# Exploring a minibinder interface on a Chloroflexota protein

The target is a pyridoxamine 5'-phosphate oxidase N-terminal domain-containing protein from Chloroflexota: MEITASQRSFLSKVHFAVVSTIASDGMPHQTVMWYMLDGDKLLLSTPNGSLKHKHLKRDDRISVCVEKGYAYVTLTGRVTLNEQPTSARADYDRLGKRYRGTFNPFMILGFMLRGLTSRLKRRLSGAPEPKADTNRMQDMLSRERVTLHMQIEKVHSNSLD

The starting design is an 88-residue minibinder: LSEYFSPELAADAFAEMMMDMMDYPSDSDPDEQLQFENAVFLKYYIKKAKESGSPEEIKQKRIDTAVSLAKLLLSKEAYDFIKNYANQ

Predicted complex (target, then binder):
Amino acid sequence: MEITASQRSFLSKVHFAVVSTIASDGMPHQTVMWYMLDGDKLLLSTPNGSLKHKHLKRDDRISVCVEKGYAYVTLTGRVTLNEQPTSARADYDRLGKRYRGTFNPFMILGFMLRGLTSRLKRRLSGAPEPKADTNRMQDMLSRERVTLHMQIEKVHSNSLD
Amino acid sequence: LSEYFSPELAADAFAEMMMDMMDYPSDSDPDEQLQFENAVFLKYYIKKAKESGSPEEIKQKRIDTAVSLAKLLLSKEAYDFIKNYANQ
Repeated sequence: MEITASQRSFLSKVHFAVVSTIASDGMPHQTVMWYMLDGDKLLLSTPNGSLKHKHLKRDDRISVCVEKGYAYVTLTGRVTLNEQPTSARADYDRLGKRYRGTFNPFMILGFMLRGLTSRLKRRLSGAPEPKADTNRMQDMLSRERVTLHMQIEKVHSNSLD
Repeated sequence: LSEYFSPELAADAFAEMMMDMMDYPSDSDPDEQLQFENAVFLKYYIKKAKESGSPEEIKQKRIDTAVSLAKLLLSKEAYDFIKNYANQ
């Protein structure tokens, strides 16, 4: 399967992927994920034990759509899971380096300012503090990353430059 | 100022938090979700500070700054969680 020059150019830009896996009842499960084109494969990442990880262990079929307005590339294929912690972390770091530039310092400052503002408003109004879910925090922070090496079987696109 | 807060570590922590949130959609109360996101960000920042190659004095300054931010941003239960993690 060959990716055209136009498709490769589009995928090489930093966009977001809508990624579908097959749930146990056959229903597609979709979320937004980071991706990168790595040669003729896609590299993606998900936490160990996530729904996508469980789905792909059972049924390795995957569908990916990358869009920007009217332009899009749709890819289908199969996933090889990289479950080795050190290797998966190296793959994840490559993805992170690619997407790190989508966050500017004002986004981080604004994010924290919203938190402070929300807390101050609740204190001034006498409202109770929001519930803390420390079990969810611990669960999320203890998970290792799993990376997905997608073998691309079909590619379709529309409205590419 | 960089000995107390690393923009590079913050960007990495924020990216890791965002990746996790994109993979776990939420219908939670917006204020609960915002607190959760701030807590996860700070915990990732502390983790990355601990794992950095910086001198131990600088690591501790960055961790202490993060704990102070947690006190400002989080309810007591979430703050205690971050503080306890920082001391591990």

The site is largely helical. It combines hydrophobic target residues, including Trp34, Phe103, Phe111, Met137 and Met140, with basic ones such as Arg100, Arg119 and Arg122. The binder meets it mainly through helices 1 and 2.

All structures and effects here are computed and may not reflect real binding. Each mutant is built from, and compared with, the best design so far, called the template.

## p.Gln35Asp/p.Tyr44Lys

In binder helix 2, Gln35 hydrogen-bonds to the target backbone at Pro130 and Lys131, while Tyr44 rests against Leu141. Is this pair of mutations likely to harm binding?

Prediction: Yes, severely.

The mutant has no reliable modelled pose, so its contacts are unknown. Aspartate cannot donate glutamine's hydrogen bonds, and lysine brings charge near a hydrophobic residue. Either could be responsible.

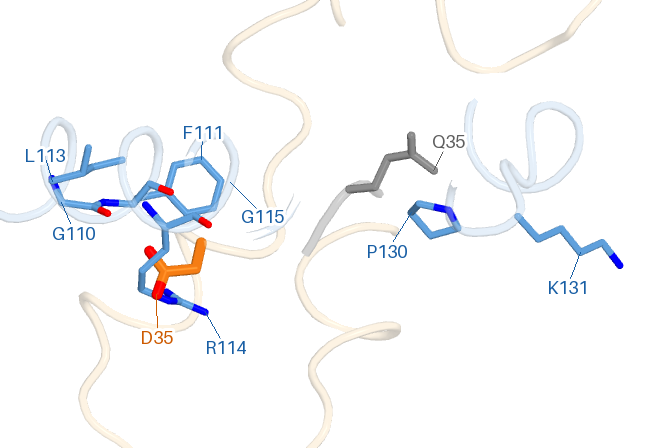
The p.Gln35Asp mutant overlaid on the template's pose near target Pro130 and Lys131, with the old side chain gray, the new one orange and target residues blue. Only one of the repeated predictions is pictured each time, with dashes for its possible hydrogen bonds; only those that persist from model to model count as bonds in the text.

## p.Met18Lys/p.Glu37Lys

Binder Met18, in helix 1, touches target Phe103, and Glu37, in helix 2, touches Phe111. Is binding weaker or stronger with lysine at both?

Prediction: Neither.

Each lysine keeps its aromatic partner, plausibly through its long carbon stem. Binder Gln33 loses a hydrogen bond to Arg136 and Phe41 leaves Phe111, at no evident net cost.

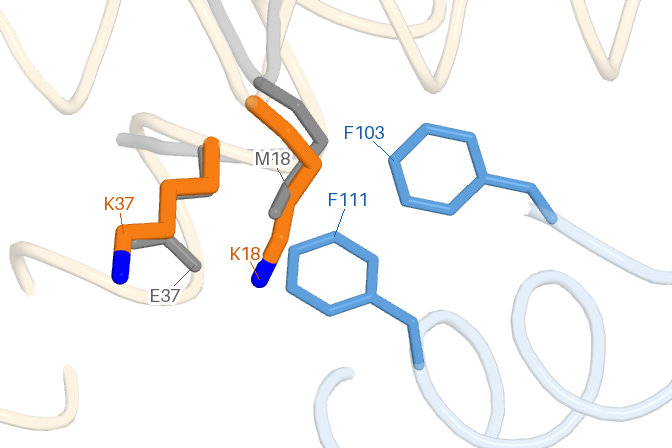
The p.Met18Lys/p.Glu37Lys mutations beside target Phe103 and Phe111.

## p.Leu34Tyr/p.Phe36Tyr

In binder helix 2, Leu34 lies against target Arg114 and Gly115, and Phe36 against Arg136, Met137 and Met140. Would tyrosine at both be a step backward?

Prediction: Yes, binding worsens.

Tyr34 loses Gly115 and Tyr36 loses Met140. Extra bulk and polar hydroxyls may fit these surfaces poorly, though the two effects cannot be separated.

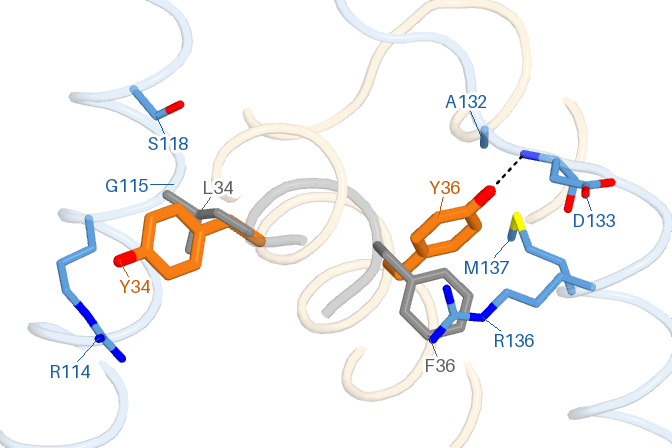
The p.Leu34Tyr/p.Phe36Tyr mutations near target Arg114, Gly115, Arg136 and Met137.

## p.Asp31Gln

Asp31, in binder helix 2, hydrogen-bonds to target Ser118, forms a salt bridge with Arg122 and touches Pro130. Does the binder attach better with glutamine here?

Prediction: No, about as before.

Neutral Gln31 gives up the salt bridge but keeps Ser118 and Pro130, suggesting that this charge pair is dispensable.

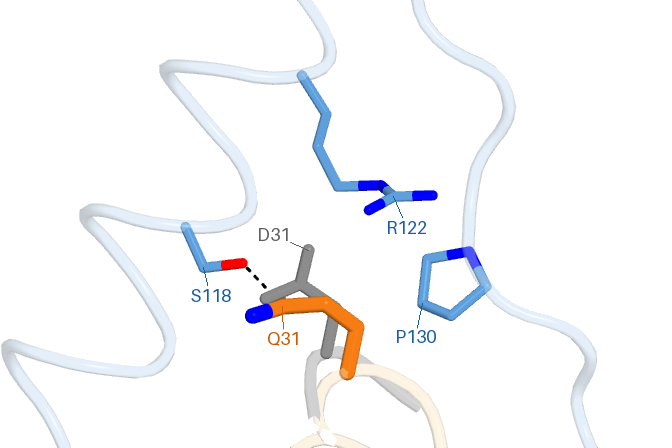
The p.Asp31Gln mutation with target Ser118, Arg122 and Pro130.

## p.Met18Arg

The template still has Met18 against target Phe103. Should an arginine mutant bind worse?

Prediction: No, it should bind better.

Arg18 keeps Phe103 despite approaching the like-charged Arg114, and binder Glu77 gains contact with Thr134. A positive group can interact favorably with an aromatic ring, which may help here. This mutant becomes the template.

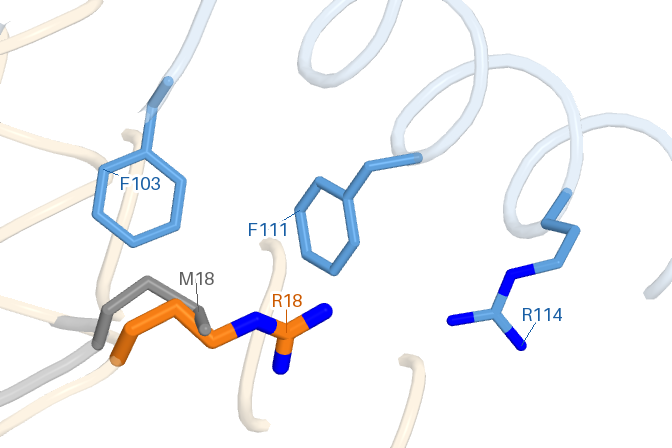
The p.Met18Arg mutation among target Phe103, Phe111 and Arg114.

## p.Glu16Ser/p.Glu32Arg

Binder Glu16, in helix 1, forms a salt bridge with target Arg89 and touches Tyr92. Glu32, in helix 2, meets Pro130. What do these mutations do to affinity?

Prediction: Nothing meaningful.

Ser16 trades the salt bridge for a backbone hydrogen bond to Tyr92, and Arg32 keeps Pro130. Binder Asp12 gains a salt bridge with Lys97, while Gln35 loses its bond to Lys131. Gains and losses may cancel, and the template stays.

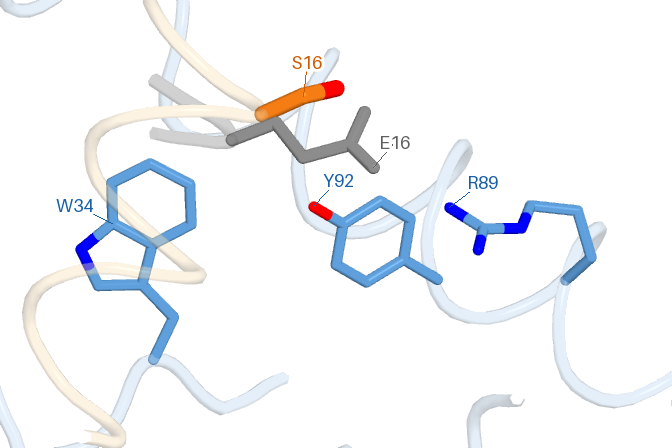
The p.Glu16Ser mutation near target Trp34, Arg89 and Tyr92.

## p.Glu77Val

Glu77, in binder helix 4, touches target Ala132 and Thr134. Is valine likely to be harmful?

Prediction: Yes, binding likely suffers.

Val77 retains only Ala132. It is probably too short to reach Thr134, and its branched shape is also less suited to a helix.

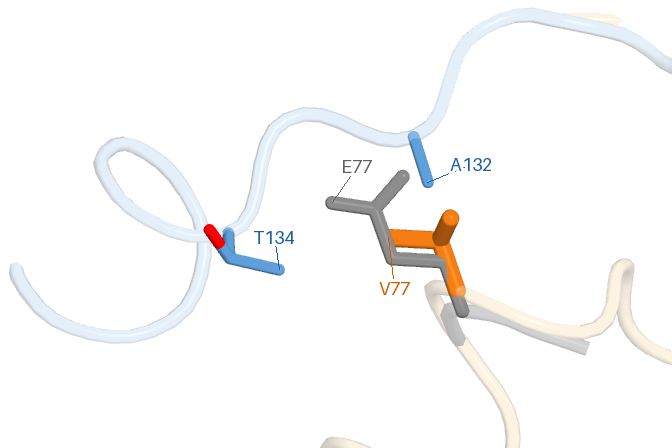
The p.Glu77Val mutation beside target Ala132 and Thr134.

## p.Leu74Glu

Leu74, in the binder loop after helix 3, hydrogen-bonds through its backbone to target Arg119. Does glutamate make binding weaker or stronger?

Prediction: Much weaker.

Glu74 touches Arg119 and gains a salt bridge with Arg122, but the backbone bond disappears and contacts shift as far away as helix 1. Leucine may hold the loop in a shape that a charged side chain cannot support.

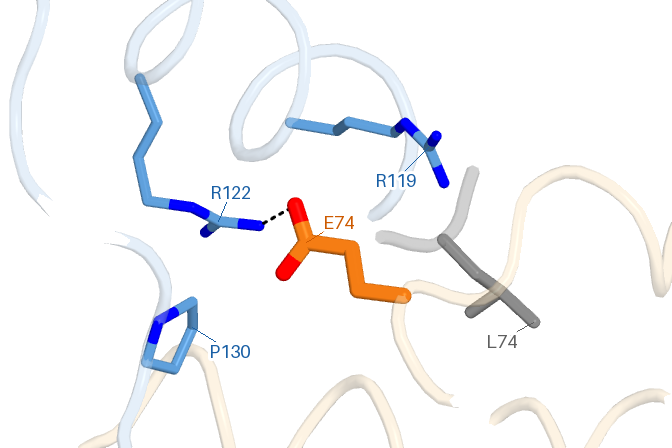
The p.Leu74Glu mutation with target Arg119, Arg122 and Pro130.

## p.Glu16Asn/p.Gln35Ser

Binder Glu16 still engages target Arg89 and Tyr92, and Gln35 bonds to the backbone of Pro130 and Lys131. Would these shorter side chains set the binder back?

Prediction: No, they are a step forward.

Asn16 makes a backbone hydrogen bond to Tyr92, while Ser35 simply rests on Pro130. Binder Asp12 reaches Lys97, Ala15 meets Gly96 and Arg18 meets Trp34. Binder Lys47 and Lys48 no longer sit near the like-charged Arg89.

Helix 1 may be better seated, but Ser16 brought some of the same contacts without a net benefit, and neither mutation can take sole credit. Both join the template.

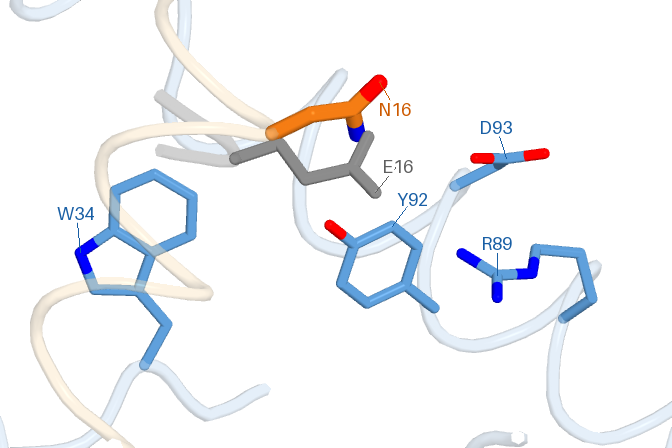
The p.Glu16Asn mutation near target Trp34, Arg89, Tyr92 and Asp93.

## p.Ser75Pro

Binder Ser75, in the loop before helix 4, touches target Glu129. Does proline help the binder attach?

Prediction: No, it attaches less well.

Pro75 keeps Glu129, but nearby binder Glu77 loses Ala132. Proline's rigid ring may disturb how helix 4 begins.

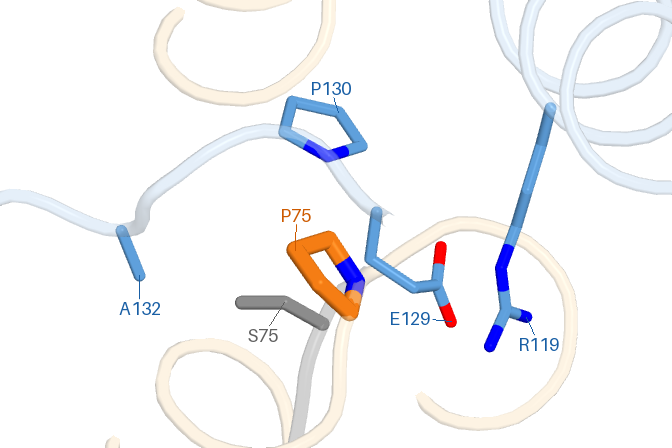
The p.Ser75Pro mutation near target Arg119, Glu129, Pro130 and Ala132.

## p.Asp12Gln

Asp12, in binder helix 1, now forms salt bridges with target Lys97 and Arg100. Should the glutamine mutant bind worse than the template?

Prediction: Yes, far worse.

Gln12 still touches Arg100, but the salt bridges vanish. So do binder contacts from Ala15 to Gly96, Arg18 to Trp34 and Met19 to Leu95. The same substitution was tolerated at position 31, but here the negative charge appears to anchor a stretch of helix.

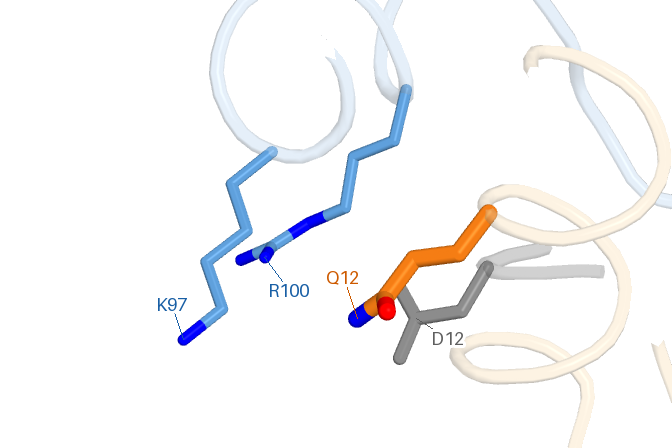
The p.Asp12Gln mutation facing target Lys97 and Arg100.

## p.Arg18Lys

Binder Arg18 lies against target Trp34 and Phe103. How does lysine affect affinity?

Prediction: Affinity holds steady.

Lys18 keeps both rings, suggesting that either long, positive side chain serves. The earlier Lys18 mutant showed no gain over methionine, but it also carried p.Glu37Lys and came from a different template. Arg18 stays.

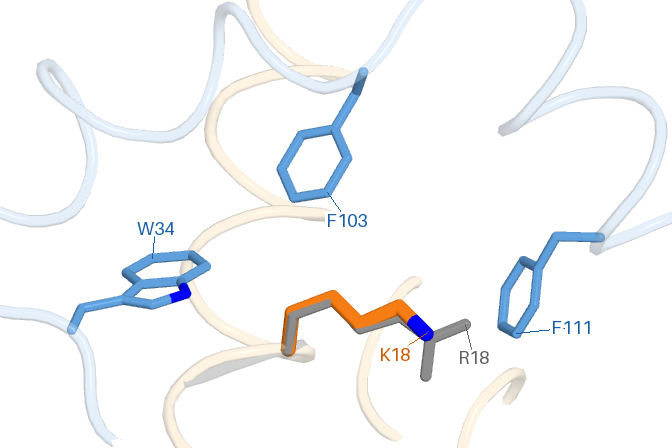
The p.Arg18Lys mutation among target Trp34, Phe103 and Phe111.

## p.Phe36Met

Binder Phe36 sits against target Arg136, Met137 and Met140. Is methionine likely to hurt binding?

Prediction: Yes, badly.

Met36 keeps the methionines but loses Arg136, and helix 1 loses contact with Lys97, Gly96 and, at Arg18, Trp34. A rigid, nonpolar ring may brace the interface in a way flexible methionine cannot. That also fits the poorer mutant containing the more polar Tyr36.

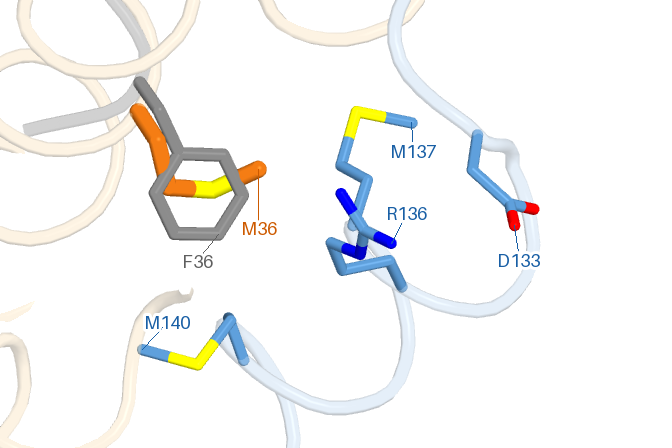
The p.Phe36Met mutation with target Arg136, Met137 and Met140.

## p.Ala78Tyr/p.Asn84Asp

In binder helix 4, Ala78 only grazes target Ala132 and Thr134, and Asn84 has no consistent partner. Is this mutant a weaker or stronger binder?

Prediction: Neither.

Tyr78 spreads across Ala132, Asp133, Thr134 and Met137 and hydrogen-bonds to the Asp133 backbone. Asp84 remains unengaged, and binder Tyr24 loses its backbone bond to Arg136. The added contact brings no clear benefit, so the template is unchanged.

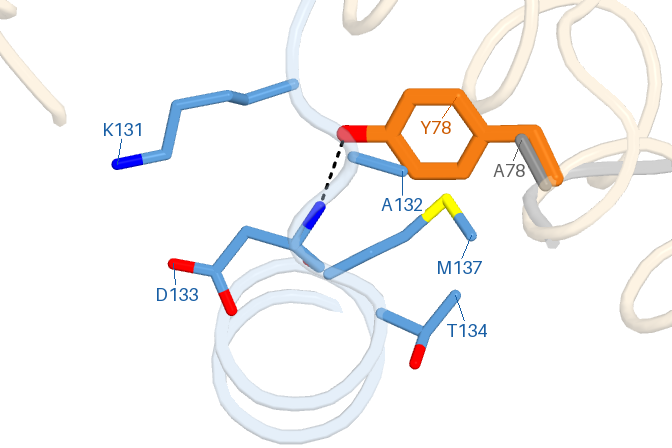
The p.Ala78Tyr mutation beside target Ala132, Asp133, Thr134 and Met137.

## p.Gln33Ala/p.Val40Arg

In binder helix 2, Gln33 brushes target Arg136, while Val40 nestles against Met137 and Met140. Would this pair be a step backward?

Prediction: Yes, a large one.

Ala33 has no lasting contact, and Arg40 leaves the methionines for Leu141. Binder Asp20 also loses Met140, and Asp12 loses Lys97. A long, charged side chain in a hydrophobic patch is the likelier cause, although it is not tested alone.

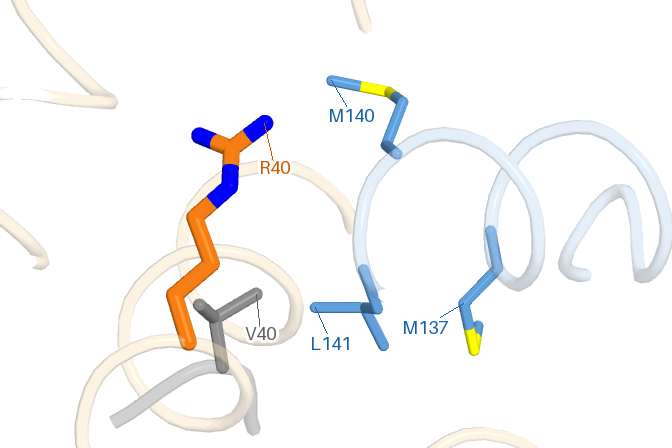
The p.Val40Arg mutation near target Met137, Met140 and Leu141.

## What this target wants

The best design carries p.Glu16Asn/p.Met18Arg/p.Gln35Ser. It has a confidently modelled interface and is predicted to bind far better than the start.

Its sequence is: LSEYFSPELAADAFANMRMDMMDYPSDSDPDEQLSFENAVFLKYYIKKAKESGSPEEIKQKRIDTAVSLAKLLLSKEAYDFIKNYANQ

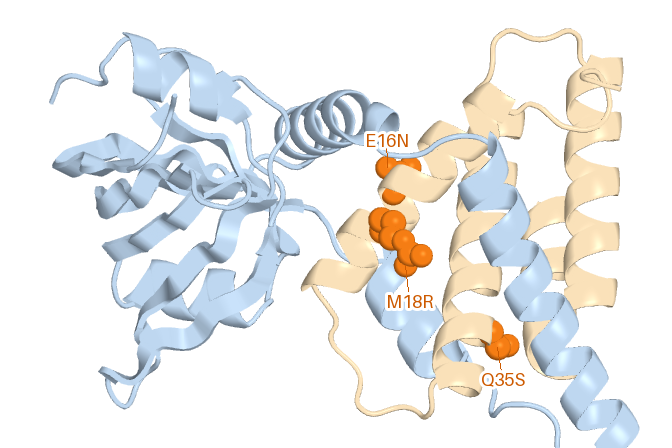
The final complex, with the target pale blue, the binder pale orange and the side chains that differ from the start as orange spheres.

On binder helix 1, the predictions favor a negative charge at 12, facing target Lys97 and Arg100, and arginine or lysine at 18, against Trp34 and Phe103. The short, polar Asn16 and Ser35 are favored as a pair.

On helix 2, they favor phenylalanine at 36 and, less certainly, a compact hydrophobic residue at 40, both against target Met137 and Met140. Binder Phe14 and Phe41 cover the patch around Ile108 and Phe111, though neither is varied here. Further along, the predictions favor keeping Leu74 and Ser75 in the loop near target Arg119 and Glu129, with Glu77 reaching Thr134.

They argue against neutralizing position 12, replacing Phe36, shortening Glu77 to valine, or putting glutamate at 74 or proline at 75. The pairs Asp35 with Lys44, Tyr34 with Tyr36, and Ala33 with Arg40 are also disfavored. Salt bridges to Arg89 and Arg122 appear optional, and extra contacts alone do not promise stronger predicted binding.